A tyrosine on a helix of the target, a PHP domain-containing protein from Bacillota, sits among several side chains of a bound nanobody. The site around it includes a methionine and two serines from the same helical stretch, along with a neighbouring segment carrying a proline and a glutamate. Every structure and outcome here comes from computation, and none has been measured in the lab.

The target sequence: MKIDFHTHGKLAKKLPFSKEYTDLLFQKARKKGLDAICLTEHFNTLSFRDMYNYIYNEYEHVGDGCQTKDGLFIFFGMEVDIAEGGHTLVIGRYQDIISLNCLLDDYKQKGCFLPFDRLCELVKSYDVLFGGAHPFRQGSHIPELSLEQLNQFDFFDLNGKDLSCNQQQTEMQVSSLATYCHKPVVAGSDTHQATQYGCVMTCFENNMTTLNDLKNEIKNQKYTITIADSLTIQVEDATIQKRLLKEVYKLGGNYVALLD

The starting nanobody: QLQLQESGPGLVKPSETLSLTCTVSGGSVSLLGFFWSWIRQPPGKGLEWIGHIFNLVHPDYNPSLENRVTISVDTSKNQFSLKLSSVTAADTAVYYCAREGYTFQGEYYIDYRGQGTLVTVSS

The two are predicted to dock like this:
């Protein structure tokens, strides 16, 4: 099972939710060779719960997630900012992700993010996977957390955007942190665009549709990570496309129609 | 290209503190995700790991030396330092500073190492 652990369902945080764009992303993810994604949208994105409610109601429920007609499996999650600086990943069942998102409503603005310890206490009261997202990206203070705090993570994110900037350095940084903490590493593209799918994949021998199976496979590290030869081109293309499509939106155009 | 250069006194008296500095050039000691390490080789013996500092805030020391060792970072000078207290003749060695890391397969390696500096502990 080929999984992308870090994905978004919208072009940008401040844009309205588009059913058509989200559906297009999932179709393209499957065509790029993914069997599953973790949908880890920004917890403070515009219309977060409307997007997640659409997905939950429109796709077939399988195990602890959803499956598209093309066979893409979707684990639910979110990306959550911390007051210290940086992002975390929370992967869980739909109802738990929605409940957590609601409980975080007062903490969605810059300057109001929860400190790591408070966020950790909150998310750990639910049955979730908790990850450190792109921990060495500029502005992240996750590597400077105490060892006790770092040990609360279930995994660290080897991120396609960071890898595109300096692959060797990013690999060493993330693997050194994970080794220091005795935690597994998983790979995620951090994509907001269809063209970035497949730039990194976490490849498991087994197929998984439940959160417990996913937890066990990550803990046992029974997977390999693949990084595409086209990584840099895919990330550059996605970055340029995002800027152009946002300009199309600002001009009143239908940016989704341009991607067909 | 990253370069590391050890500096400090080549001669230290018994019971005193050995103090060495590693100057980093072509890169930053503030770059997180790497181990900034001190290693030594006593005459006719193998390499001995002294300790490291990880992410500016996570020091770890060889248990046999931990009561005498302090590793610190000076980000303003782009340097990291070793202090080894209460030295004896057994602390005579070539001292190396290094930047170390792991591959995601879990393989440890020395990314960059200084040329080494001999420190003799003698009256």
């Amino acid at each position: 099972m080929k999984i992308d652990f870090h994905t978004h369902g919208k072009l940008a945080k401040k844009l309205p939710f588009s059913k058509e764009y989200t559906d297009l992303l999932f179709q393209k993810a499957r065509k790029k060779g993914l069997d599953a994604i973790c949908l880890t949208e920004h917890f403070n994105t515009l219309s977060f719960r409307d997007m997640y409610n659409y997905i939950y109601n429109e796709y077939e429920h399988v195990g602890d997630g959803c499956q598209t007609k093309d066979g893409l499996f979707i684990f639910f999650g979110m990306e959550v900012d911390i007051a210290e600086g940086g992002h975390t990943l929370v992967i869980g069942r739909y109802q738990d992700i929605i409940s957590l998102n609601c409980l975080l409503d007062d903490y969605k603005q810059k300057g109001c993010f929860l400190p790591f310890d408070r966020l950790c206490e909150l998310v750990k009261s639910y049955d979730v996977l908790f990850g450190g997202a792109h921990p060495f990206r500029q502005g992240s203070h996750i590597p400077e957390l105490s060892l006790e705090q770092l040990n609360q993570f279930d995994f660290f994110d080897l991120n396609g955007k960071d890898l595109s900037c300096n692959q060797q350095q990013t690999e060493m940084q993330v693997s050194s942190l994970a080794t220091y903490c005795h935690k597994p590493v998983v790979a995620g593209s951090d994509t907001h665009q269809a063209t970035q799918y497949g730039c990194v994949m976490t490849c498991f021998e087994n197929n998984m549709t439940t959160l417990n199976d996913l937890k066990n496979e990550i803990k046992n590290q029974k997977y390999t990570i693949t990084i595409a030869d086209s990584l840099t081109i895919q990330v550059e293309d996605a970055t340029i496309q995002k800027r152009l499509l946002k300009e199309v939106y600002k001009l009143g155009g239908n940016y989704v129609a341009l991607l067909d | 290209q990253l370069q590391l250069q050890e500096s400090g006194p080549g001669l230290v008296k018994p019971s005193e503190t050995l103090s060495l500095t590693c100057t980093v050039s072509g890169g930053s000691v503030s770059l997180l995700g790497f181990f900034w390490s001190w290693i030594r080789q006593p005459p006719g013996k193998g390499l001995e790991w002294i300790g490291h500092i990880f992410n500016l805030v996570h020091p770890d020391y060889n248990p046999s030396l931990e009561n005498r060792v302090t590793i610190s970072v000076d980000t303003s000078k782009n340097q990291f330092s070793l202090k080894l207290s209460s030295v004896t003749a057994a602390d005579t060695a070539v001292y190396y500073c290094a930047r170390e890391g792991y591959t995601f397969q879990g393989e440890y390696y020395i990314d960059y190492r200084g040329q080494g500096t001999l420190v003799t502990v003698s009256s």

Residues are numbered sequentially along each chain, without an antibody numbering scheme. The tyrosine is the target's Y180, and the binder's F35, F54, H58 and D60 all touch it at the start. Each candidate makes one or more swaps in the parent, the best design so far.

What does F35W, a larger ring in CDR1, do? It scores below the parent. Tryptophan touches the target's S176 and Y180, just as phenylalanine does, but its neighbours shift. The binder's H58 leaves the target's L145 backbone and S146 to hydrogen bond with Y180, while D60 loses its own bond to that tyrosine. The extra bulk probably disturbs this cluster.

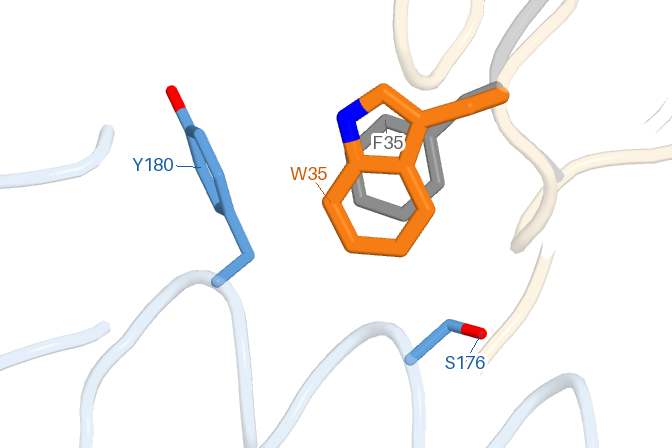
F35W beside target S176 and Y180, with the old side chain in gray, the new one in orange and target residues in blue. Only one of the repeated predictions is pictured each time, with dashes for its possible hydrogen bonds; a bond that most other predictions lack is treated as absent in the text.

How does H58K in CDR2 fare? The predicted effect is negative. Histidine hydrogen bonds to the backbone of the target's L145 and rests against S146 and Y180, whereas lysine keeps only the Y180 contact. The binder also loses N55's packing against P143 and D60's bond to Y180. A flexible chain seems a poor substitute for a compact polar ring.

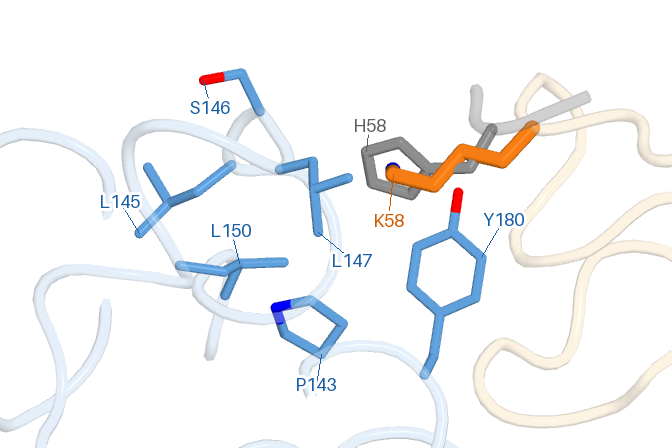
H58K with target residues including L145, S146 and Y180.

What about V57R, one position earlier? This candidate scores far below the parent. Valine lies against the target's E144, so a positive charge might look attractive, but the arginine variant has no reliable predicted placement. Crowding is possible, though there are no contacts to confirm it.

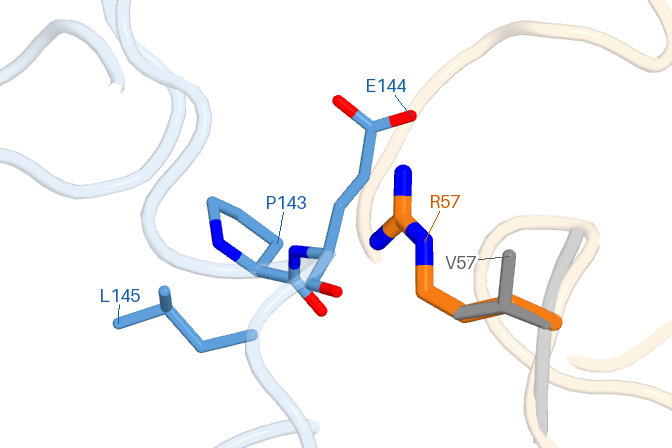
V57R laid onto the parent's pose, near target P143, E144 and L145.

What follows from Y109L in CDR3? It outperforms the parent in silico and is carried forward. Tyrosine leans on the target's M172, which the smaller leucine hardly reaches. Elsewhere, the binder's Y102 gains contact with S175, and H58 loses its bond to the L145 backbone. Less bulk may let CDR3 settle differently, but the contacts offer no clear explanation.

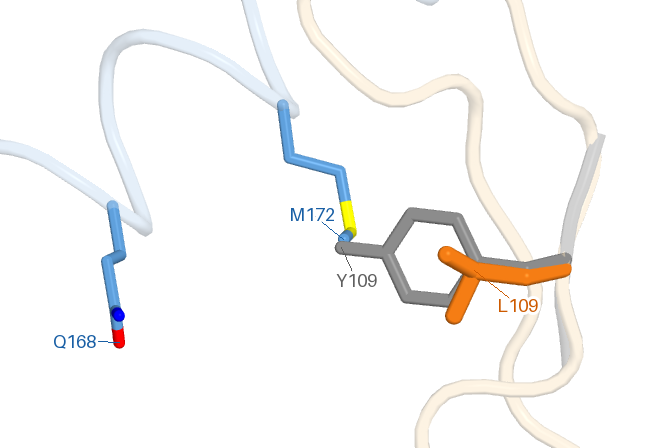
Y109L near target Q168 and M172.

How do the paired swaps F54W/D111L compare? They are expected to reduce affinity. In CDR2, tryptophan keeps phenylalanine's contacts with the target's L177 and Y180 but loses S176. In CDR3, leucine touches M172 as aspartate does, and contact with S175 passes from the binder's Y102 to F104. The larger ring may fit the helix less well, but neither swap is tested alone.

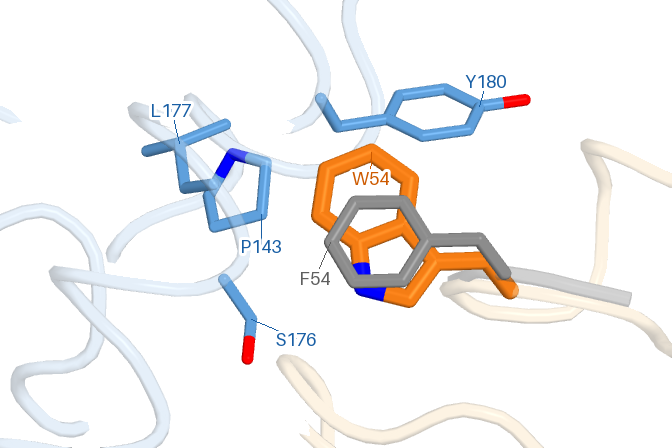
F54W among target P143, S176, L177 and Y180.

What happens when D60N removes a charge from CDR2? The candidate scores about level with the parent, so D60 stays. Asparagine still hydrogen bonds to the target's Y180, although it no longer packs against it, and the binder's H58 regains its bond to the L145 backbone. This suggests that a polar partner for Y180 need not be charged.

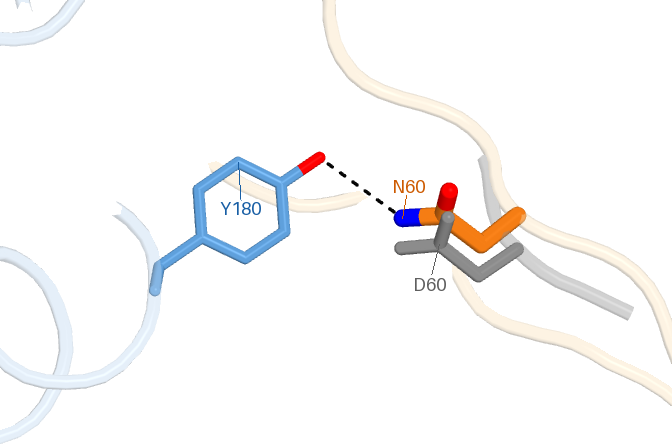
D60N next to target Y180.

Where does H58I, a branched hydrophobic swap in CDR2, land? It underperforms in silico. Isoleucine retains histidine's contact with the target's Y180 but gives up S146, and the binder's D60 loses its bond to Y180. Lysine brings these same losses, so histidine's shape and polarity appear better suited to spanning loop and helix.

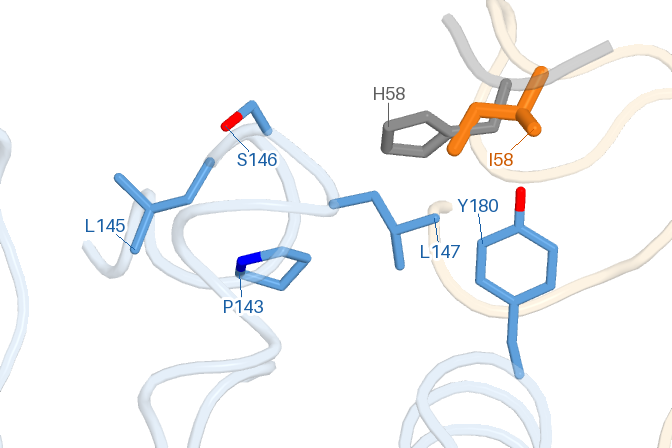
H58I with target residues including L145, S146 and Y180.

What does H52W, also in CDR2, change? The predicted effect is neutral, and the parent stands. Both rings only graze the target's Y180. The binder's L109 gains contact with M172, while F35 loses S176 and Y102 loses S175, so the added bulk seems to shuffle contacts for no net benefit.

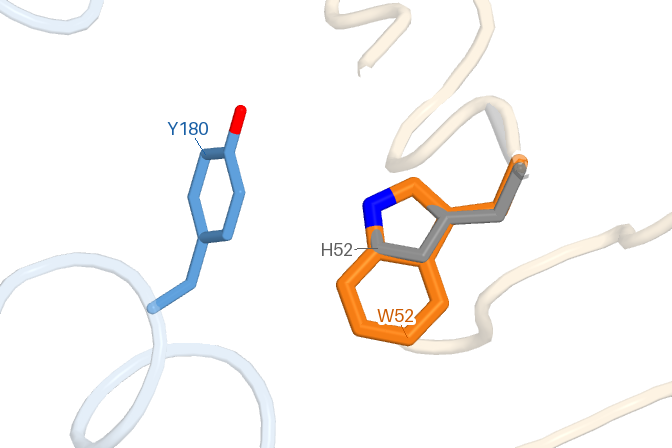
H52W near target Y180.

How does CDR3 respond to T103D/F104Y? The predicted effect is strongly negative. In the parent, T103 just brushes the target's S175, while F104 nestles against L158, E171 and I225. The candidate cannot be placed on the target with any certainty. A new charge near E171 or a hydroxyl in a partly greasy patch could be costly, but the two effects cannot be separated.

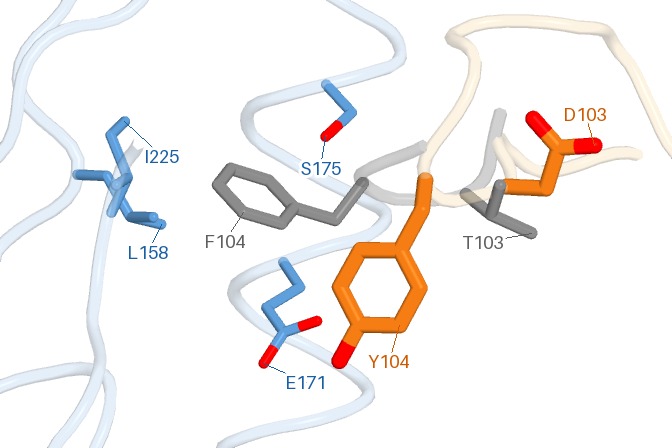
T103D/F104Y laid onto the parent's pose, with target L158, E171, S175 and I225.

What comes of P59I, which replaces a CDR2 proline? It scores far above the parent and joins Y109L in the design. Neither residue makes lasting contact with the target. Relative to the parent, however, the binder's V57 gains packing against E144 and H58 recovers its bond to the L145 backbone, while F35 loses S176. Proline restricts backbone geometry, so removing it plausibly lets its neighbours sit better.

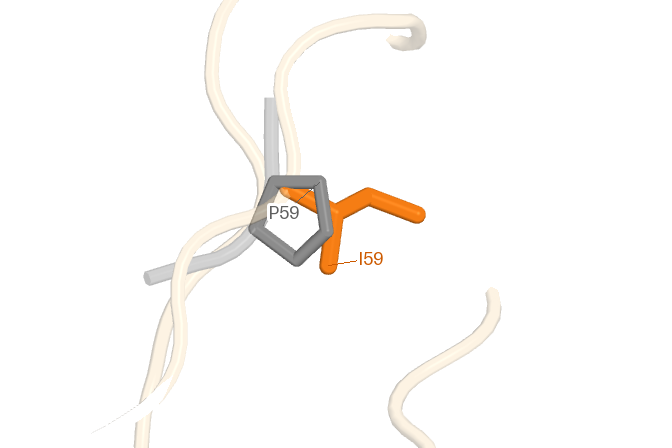
P59I, with no target residue close enough to be drawn.

And T103H, on its own in CDR3? It is expected to reduce affinity. Threonine lightly touches the target's M172 and S175, and histidine only skims S175. So small a change in contacts does not explain the result.

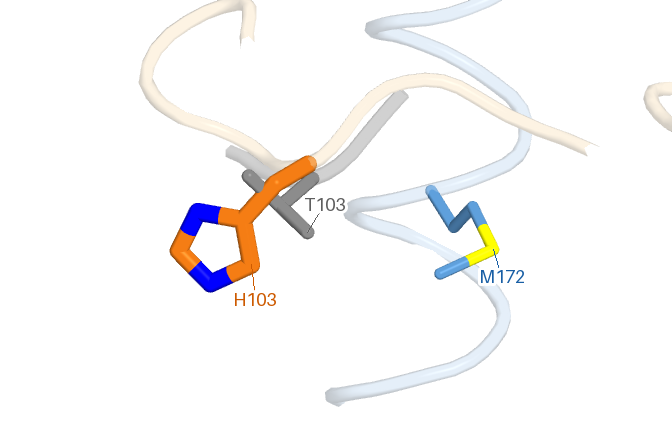
T103H near target M172.

What is the effect of N55E/Y102H, across CDR2 and CDR3? The pair underperforms by a wide margin in silico. The parent's N55 touches the target's P143 and hydrogen bonds to its backbone. Y102 lies along the target's S175, S176 and T179, bonding to S176 through its own backbone. No dependable binding arrangement emerges for the candidate. Either a longer, charged side chain at 55 or a smaller ring at 102 could be responsible, as could both.

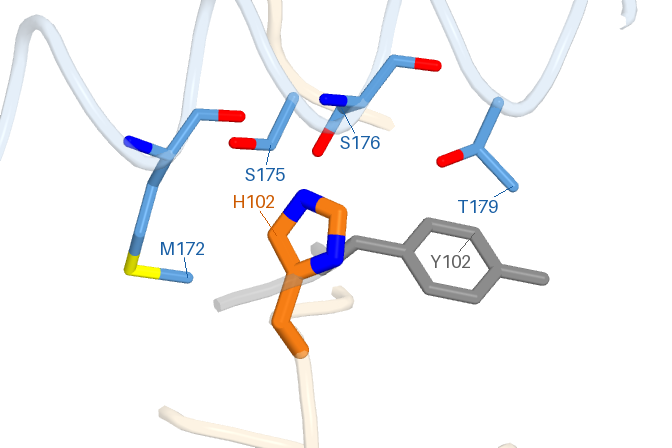
Y102H laid onto the parent's pose, with target M172, S175, S176 and T179.

Where does Y108L in CDR3 rank? It scores about the same as the parent and is not kept. Neither side chain engages the target consistently, which fits a position with little role at the interface.

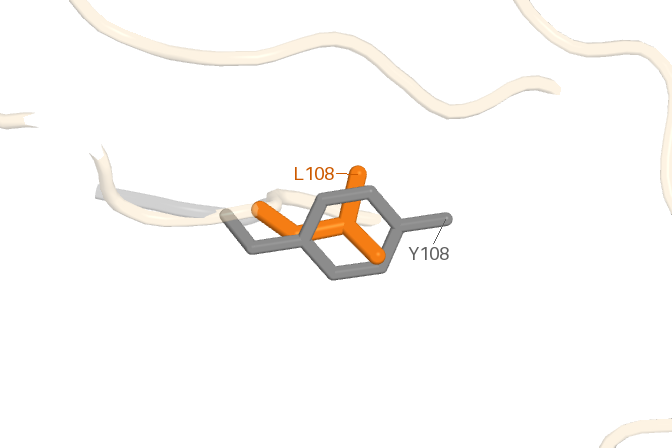
Y108L, with no target residue near enough to show.

How does L32H/G101Y, spanning CDR1 and CDR3, compare? It is expected to enhance affinity, and both swaps are kept. Histidine preserves leucine's contacts with the target's F136, P143 and E144 and its backbone bond to Q173, while adding a hydrogen bond to E144. Tyrosine rests on the target's M172, where glycine only grazes M172 and S176. The binder's Y102 gains a backbone bond to S175, and F104 trades L158 and I225 for S175 and V185. Both the polar contact and the added packing may help, but neither swap can be credited alone.

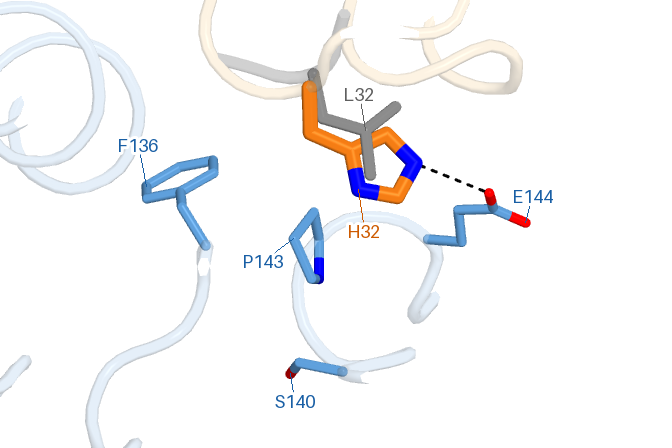
L32H among target F136, S140, P143 and E144.

The best design overall carries L32H/P59I/G101Y/Y109L and scores far above the start in silico.

Its sequence: QLQLQESGPGLVKPSETLSLTCTVSGGSVSLHGFFWSWIRQPPGKGLEWIGHIFNLVHIDYNPSLENRVTISVDTSKNQFSLKLSSVTAADTAVYYCAREYYTFQGEYLIDYRGQGTLVTVSS

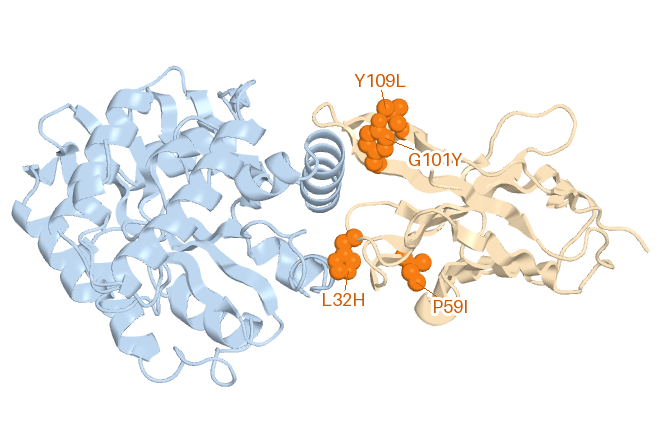
The whole final complex, with the target in pale blue, the binder in pale orange and side chains that differ from the start as orange spheres.

For this target, the predictions favor aromatic binder side chains along the helix: F34 and Y101 at M172, Y102 at S176 and T179, F104 beside E171 and S175, and F35 and F54 at Y180. That tyrosine also takes a hydrogen bond from binder position 60, where aspartate and asparagine do about equally well. Along the target's P143 to S146, the favored partners are compact hydrogen bonding residues, H32, N55 and H58, with a small hydrophobic V57 beside them. Away from the main contacts, isoleucine is preferred to proline at binder position 59, and leucine to tyrosine at 109.

The predictions argue against tryptophan at 35, arginine at 57, lysine or isoleucine at 58, and histidine at 103. They also disfavor F54W/D111L and, much more strongly, T103D/F104Y and N55E/Y102H, though those warnings apply only to the pairs.